# Nanobody mutants against a DUF6894 domain-containing protein

The target is a DUF6894 domain-containing protein.

Target sequence: MPRYHFDLVDSKTVADEGGAELPDDIMALDVAEEIARRLLAERPELRNRHFSILVTNEEGEEIGKVPLDVLH

Starting nanobody, numbered sequentially along the chain: EVQLVESGGRLVRTGGSLRLSCAASGFTSSILYMGWFRQAPGKEREVVAFINRSSGHTWHADSVKGRFTISRDNAKNTVYLQMNSLKPEDTAVYYCAATLGYSFSEDAIDYWGQGTQVTVSS

In silico complex, binder last:
């Protein structure tokens, strides 16, 4: 299975949120949504701060971003 | 603290159908993936199918794609494996598995069922 990487990002910040082996980009975006949901549960102050979970593949290609502010 | 109980494995003829069930009990709220592995005699355990319990998205191994379908009933904390067009090479012990993490690989599994035997005769 392909490996994906997840980072918490805003305009100036990159924080590593780990990686996972997942079958496709669709499930990688599902995981990004779950990471974002778990982060907001632990750290609600991240809401409305323009953070996203950035998903990249092993080649460094951006698959997508999941904004924390749209998980309502 | 999570228990997985499989059921439904039995002897069936080639071309037959069978549905496996796996009920999860205990503290299940953090389980992200549930699914199935199988192990045939003399072979390594292999992933068959899994489902993201939140999104409902599924994955199936190429060897079963089009014949097996994983599904879920989150109200019952249960996943199903509908197995159609069964072949002798599908003969194996089928294990339910669950993970709290983001990967569904053998080394990432947090909880295993006891296994249920499926035998497909010629």

All structures and outcomes here come from computer prediction, not from laboratory measurement.

## Ser54Lys

With Ser54Lys in the binder's CDR2, is binding to the target tightened or loosened?

Tightened, by the look of the prediction. Ser54 has no stable contact with the target, whereas the longer, positively charged lysine lies against Glu34 on a target helix and forms a salt bridge with it. That added reach and opposite charge probably account for the gain. This mutant becomes the incumbent, the best design so far and the base for further changes.

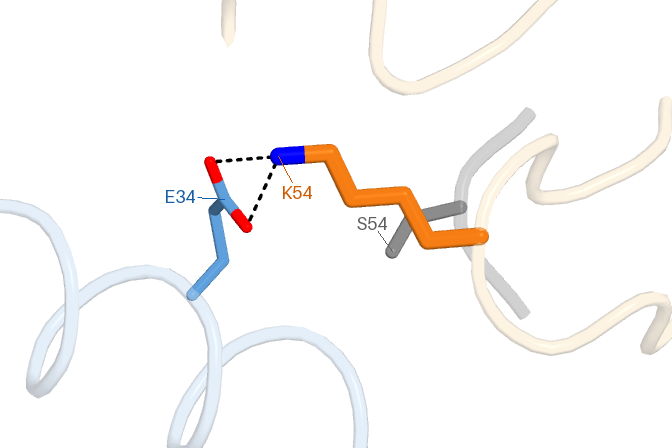
Ser54Lys beside target Glu34, with the old side chain in gray, the new one in orange and the target residue in blue. The close-ups each come from a single predicted structure, whose polar contacts are dashed; some don't hold up in repeat predictions, and the text doesn't count them.

## Ser55Gly

Does Ser55Gly, in CDR2, make this binder stickier to the target?

No, it is predicted to be far less sticky. Ser55 hydrogen-bonds to the target's Asp30, and without it the binder cannot be placed reliably. Glycine has no hydroxyl to offer the carboxylate and also makes the loop more flexible, and either could matter. The incumbent keeps Ser55.

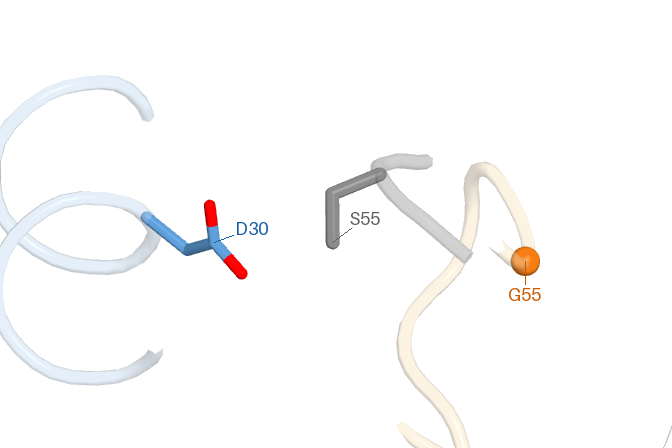
Ser55Gly near target Asp30, with the mutant laid onto the earlier design's pose.

## Tyr33Asn

Say we engineer Tyr33Asn into CDR1. Gain, loss, or no real change in binding?

A large predicted loss. Tyr33 rests against the target's Leu22, while the asparagine mutant yields no trustworthy model of the complex. A short, polar amide is probably a poor substitute for an aromatic ring beside a hydrophobic side chain. The change is dropped.

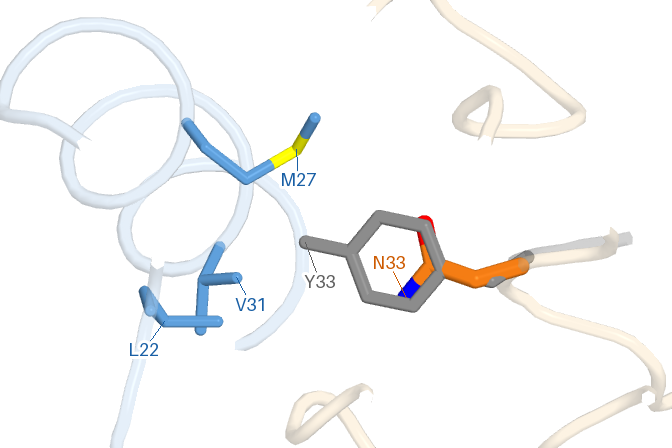
Tyr33Asn with target Leu22, Met27 and Val31.

## Thr58Ile

How does Thr58Ile, in CDR2, alter the interaction between binder and target?

The modelled interaction is greatly diminished. Threonine and isoleucine both merely graze the target's Met27, so the contacts do not explain why replacing a hydroxyl with extra hydrocarbon costs so much. Thr58 stays.

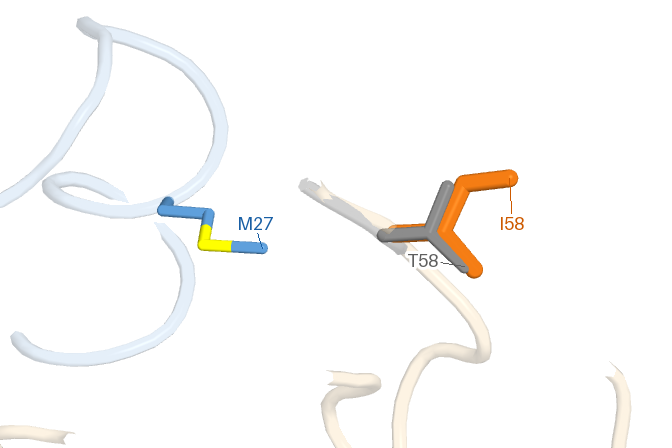
Thr58Ile beside target Met27.

## Ser30Asp

With Ser30Asp in CDR1, is binding tightened or loosened?

Seemingly neither, going by the prediction. Ser30 only brushes the target's Arg38. Aspartate makes a backbone hydrogen bond with that residue and a salt bridge with the target's Arg37. However, the binder's Lys54 now also sits close to Arg37, and repulsion between these positive charges may cancel the benefit. The incumbent keeps Ser30.

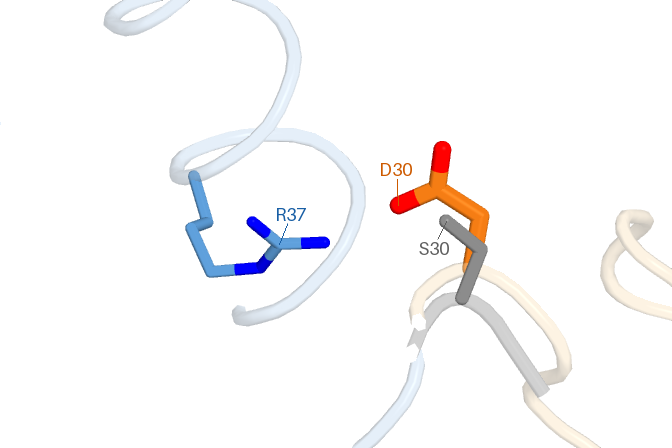
Ser30Asp beside target Arg37.

## Phe50Ala

Does Phe50Ala, in CDR2, make the binder stickier?

No, it is expected to be much less sticky. Phe50 lies against a nonpolar patch formed by the target's Met1, Pro23 and Met27. With alanine, no convincing bound arrangement emerges, presumably because a methyl group cannot fill the space left by the ring. Phe50 is retained.

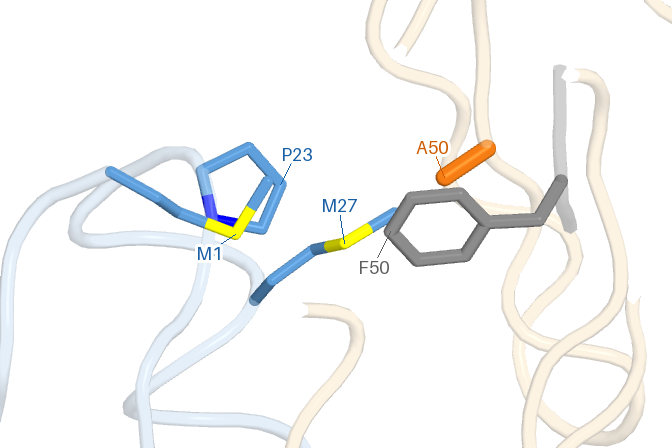
Phe50Ala with target Met1, Pro23 and Met27.

## Lys54Tyr

Say we put Lys54Tyr into CDR2. Gain, loss, or no real change in binding?

A large computed loss. Lys54 both presses against the target's Glu34 and pairs with its charge, whereas the tyrosine mutant's position on the target is uncertain. A neutral ring cannot keep the salt bridge, and its rigid bulk may also fit poorly here. Lys54 stays in the incumbent.

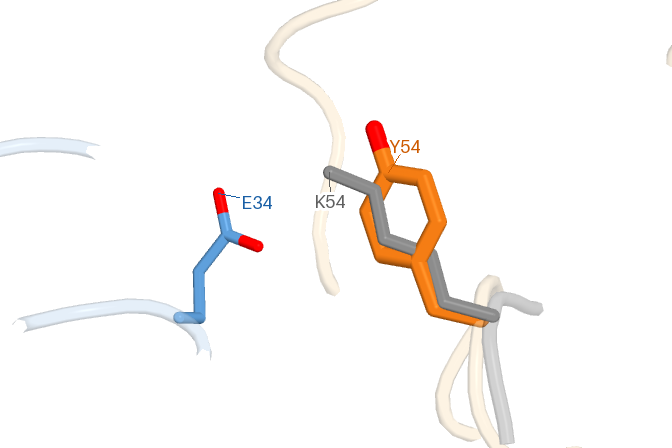
Lys54Tyr beside target Glu34.

## Tyr102Glu

What does Tyr102Glu, in CDR3, do to the interaction with the target?

The predicted interaction is sharply diminished. Tyr102 lies along a target helix, against Val31, Glu34, Ile35 and Arg38, and the mutant cannot be placed with confidence. Glutamate probably gives up that broad packing while bringing a negative charge close to hydrophobic side chains and the acidic Glu34. Tyr102 is kept.

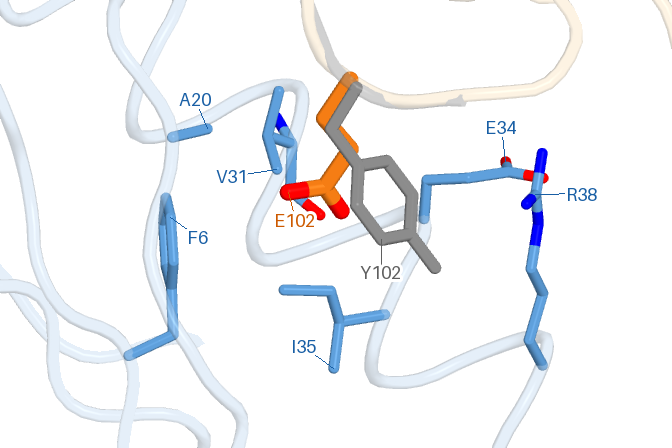
Tyr102Glu laid onto the earlier design's pose, with target Phe6, Ala20, Val31, Glu34, Ile35 and Arg38.

## His57Asn

With His57Asn in CDR2, is the hold on the target tightened or loosened?

Loosened a great deal, according to the model. His57 hydrogen-bonds to the target's Asp30 and rests against its Ile26 and Met27. Asparagine preserves the hydrogen bond but loses the packing, which suggests that the polar contact is not enough without the ring's surface. His57 remains.

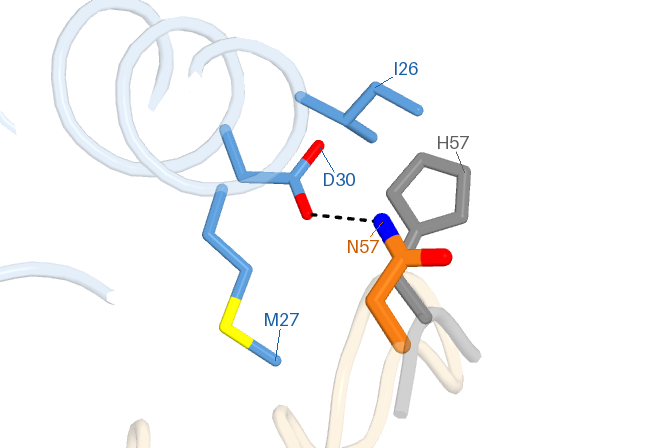
His57Asn with target Ile26, Met27 and Asp30.

## Leu100Val

Does Leu100Val, in CDR3, make this binder stickier to the target?

Yes, stickier in the prediction. Leucine and valine make the same backbone hydrogen bond to the target's Arg38, so the contacts leave the gain unexplained. The mutant becomes the incumbent, carrying Val100 along with Lys54.

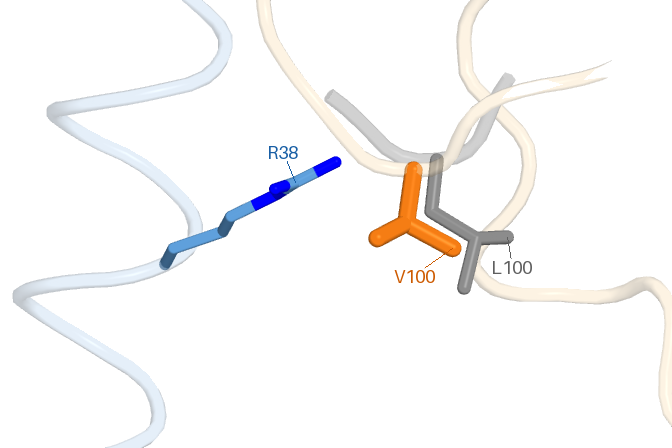
Leu100Val beside target Arg38.

## His57Val

Suppose we build His57Val into CDR2. Gain, loss, or no real change in binding?

A heavy loss is predicted. In the incumbent, His57 contacts the target's Ile26 and hydrogen-bonds to its Asp30, but with valine the model settles on no dependable complex. Valine's small side chain cannot form that bond. Taken with the asparagine mutant, this suggests that the site needs packing and hydrogen bonding together. His57 is kept.

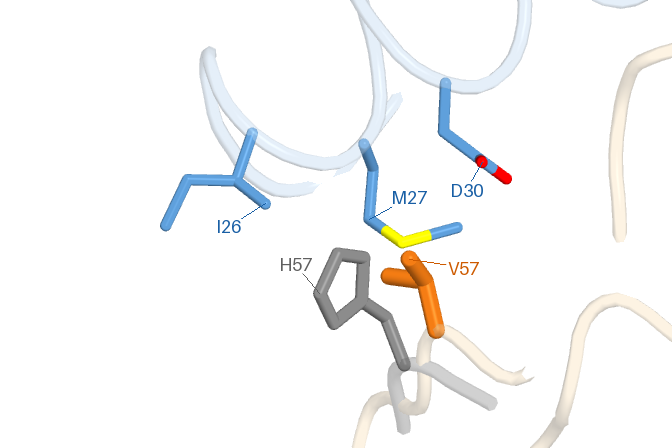
His57Val with target Ile26, Met27 and Asp30.

## Val100Glu

How does Val100Glu, in CDR3, alter the interaction between binder and target?

It leaves the computed interaction essentially unaltered. The backbone hydrogen bond to the target's Arg38 persists, and the new carboxylate forms no salt bridge with that arginine. A contact made through the main chain may be why such a different side chain is tolerated. The incumbent keeps Val100.

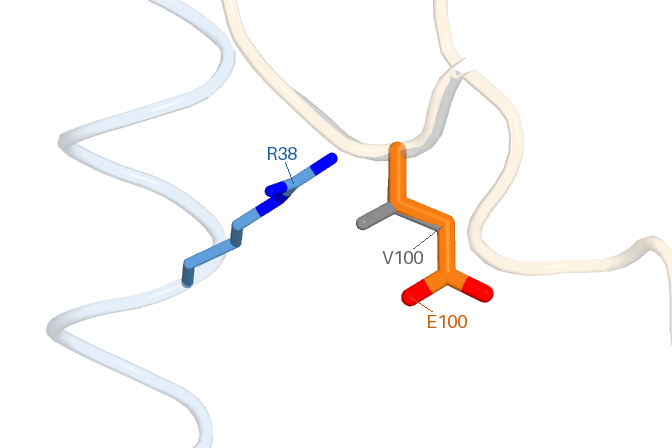
Val100Glu beside target Arg38.

## Tyr33Phe

With Tyr33Phe in CDR1, is binding to the target tightened or loosened?

Tightened, as modelled. In the incumbent, Tyr33 only skims the target's Leu22 and Val31, whereas phenylalanine settles against both and against Met27 as well. The binder's Asn52 also gains a hydrogen bond to the target's Asp30. Removing the hydroxyl probably lets the ring sit more snugly on this hydrophobic surface, while Tyr33Asn removes the ring altogether. Phe33 joins Lys54 and Val100 in the new incumbent.

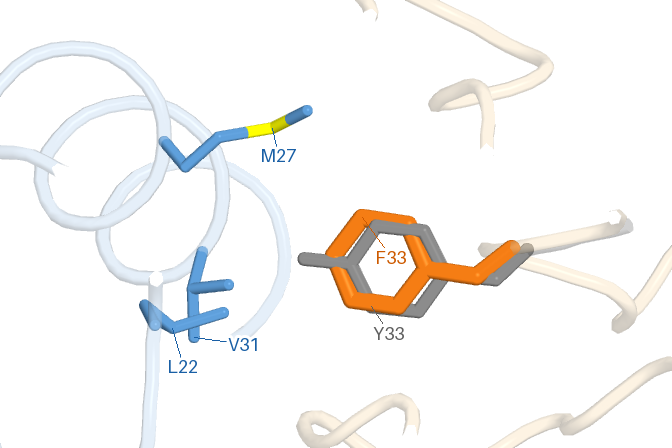
Tyr33Phe with target Leu22, Met27 and Val31.

## Phe50Tyr

Does Phe50Tyr, in CDR2, make the binder stickier?

No, it is predicted to be about equally sticky. Tyrosine keeps the contact with the target's Met1 but loses those with Pro23 and Met27. The binder's Ser103 also loses its hydrogen bond to the backbone of target Glu21. The contacts do not show why this costs so little, although the contrast with alanine suggests that keeping a ring matters. Phe50 stays.

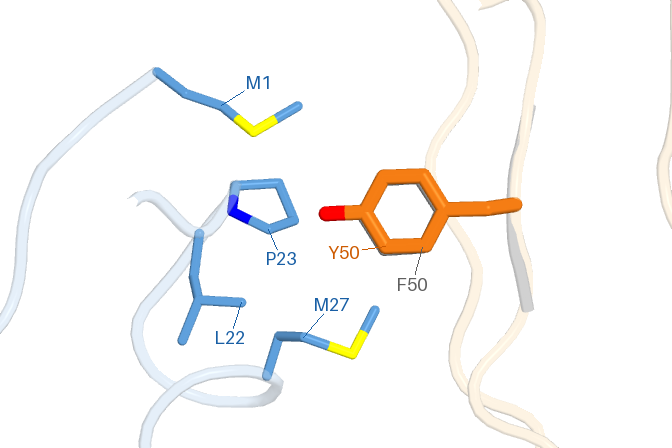
Phe50Tyr with target Met1, Leu22, Pro23 and Met27.

## Ser55Gly alongside Phe33 and Val100

Say we engineer Ser55Gly into the present incumbent. Gain, loss, or no real change in binding?

A large predicted loss, as before. The hydrogen bond to the target's Asp30 disappears, and glycine makes no lasting contact in its place. The binder's Lys54 also gives up its packing and salt bridge with target Glu34 and pairs with Glu33 instead. Ser55 may therefore help position CDR2 as well as making its own contact. It is retained.

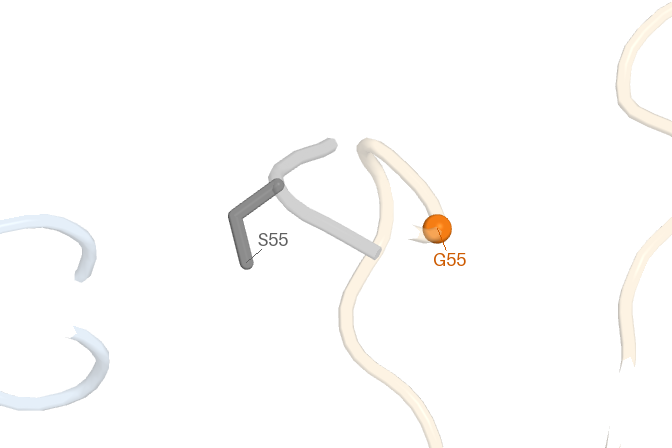
Ser55Gly with the old binder laid onto the new pose and no target residue close enough to be drawn.

## Val100Thr

How does Val100Thr, in CDR3, affect the interaction with the target?

The predicted interaction stays about the same. Threonine resembles valine in shape, with a hydroxyl replacing a methyl group, and it keeps the backbone hydrogen bond to the target's Arg38. Since glutamate is also tolerated, neither a hydrophobic side chain nor valine's exact shape seems necessary. Val100 remains.

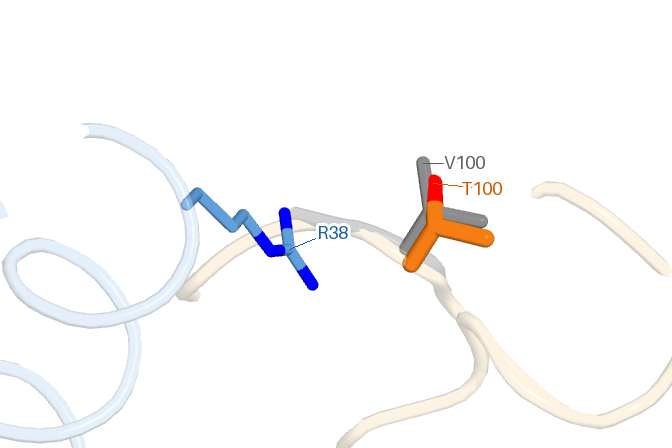
Val100Thr beside target Arg38.

## Trp59Val

With Trp59Val in CDR2, is binding tightened or loosened?

Loosened, by the look of the model. Trp59 covers the target's Met1 and Pro23, but valine reaches only Pro23. Elsewhere, binder Phe33 loses target Val31 and binder Phe50 loses target Met27. The binder's Asn52 trades its hydrogen bond to target Asp30 for contact with Met27. The large indole ring thus appears to help seat other binder residues too. Trp59 is kept.

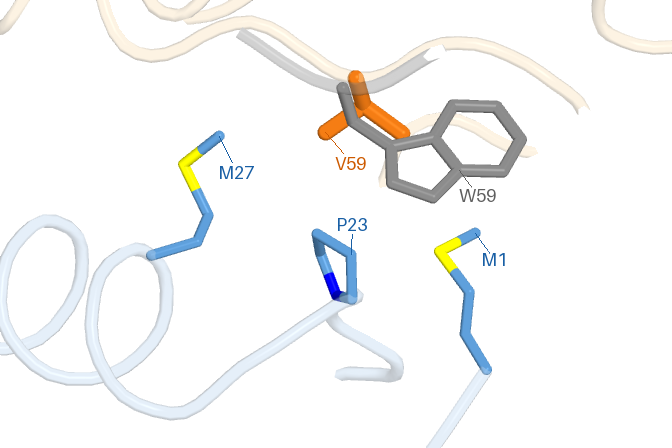
Trp59Val with target Met1, Pro23 and Met27.

## Leu32Ser

Does Leu32Ser, in CDR1, make this binder stickier to the target?

No, it is computed to be less sticky. Leu32 leans on the target's Glu34, whereas serine makes only glancing contact with its Arg38. Binder Lys54 stops packing against Glu34, and the hydrogen bonds from binder Asn52 to target Asp30 and from binder Ser103 to target Glu21 are lost. Leucine's bulk probably braces the binder against the helix. The change is dropped.

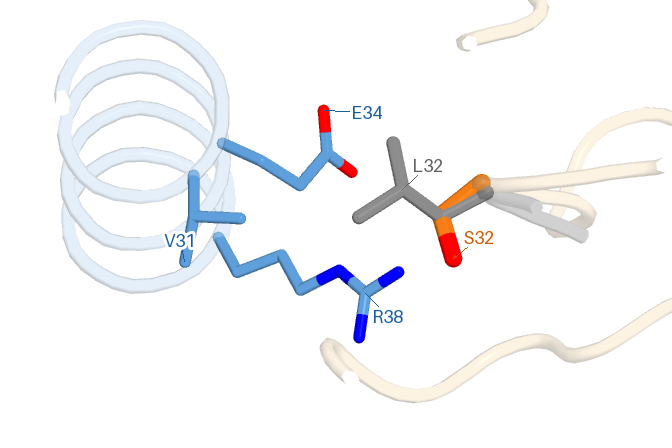
Leu32Ser with target Val31, Glu34 and Arg38.

## The final design and what the target wants

The best design overall carries Tyr33Phe, Ser54Lys and Leu100Val. It is predicted to bind far better than the starting nanobody, and its interface is modelled with confidence.

Final sequence: EVQLVESGGRLVRTGGSLRLSCAASGFTSSILFMGWFRQAPGKEREVVAFINRKSGHTWHADSVKGRFTISRDNAKNTVYLQMNSLKPEDTAVYYCAATVGYSFSEDAIDYWGQGTQVTVSS

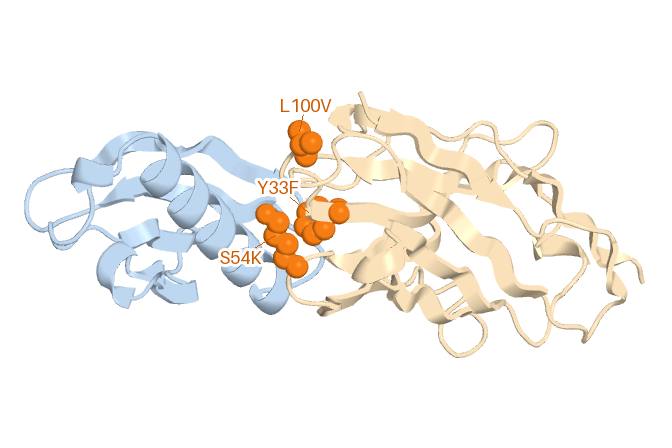
The whole final complex, with the target in pale blue, the binder in pale orange and the side chains changed by Tyr33Phe, Ser54Lys and Leu100Val as orange spheres.

The predictions favor aromatic rings over the target's nonpolar surface. Binder Phe33 covers Leu22, Met27 and Val31 and does better without a hydroxyl. Binder Phe50 and Trp59 share the patch around Met1 and Pro23, with tyrosine tolerated at 50. Along the target helix, binder Tyr102 spans Val31 to Arg38, while Leu32 adds aliphatic bulk against Glu34.

They also favor well-matched partners for the target's acidic residues. Glu34 is best met by a lysine at binder position 54. Asp30 takes hydrogen bonds from binder Asn52, Ser55 and His57, whose ring also supplies packing. Binder position 100 touches the target through its backbone and is more permissive: valine beats leucine, and glutamate and threonine do about as well as valine.

The predictions disfavor replacing the binder's interface rings or Leu32 with smaller or charged side chains, as well as glycine at 55, tyrosine at 54 and, for unclear reasons, isoleucine at 58. An added salt bridge, as with Ser30Asp, does not always improve predicted binding, so the surrounding charges need checking too.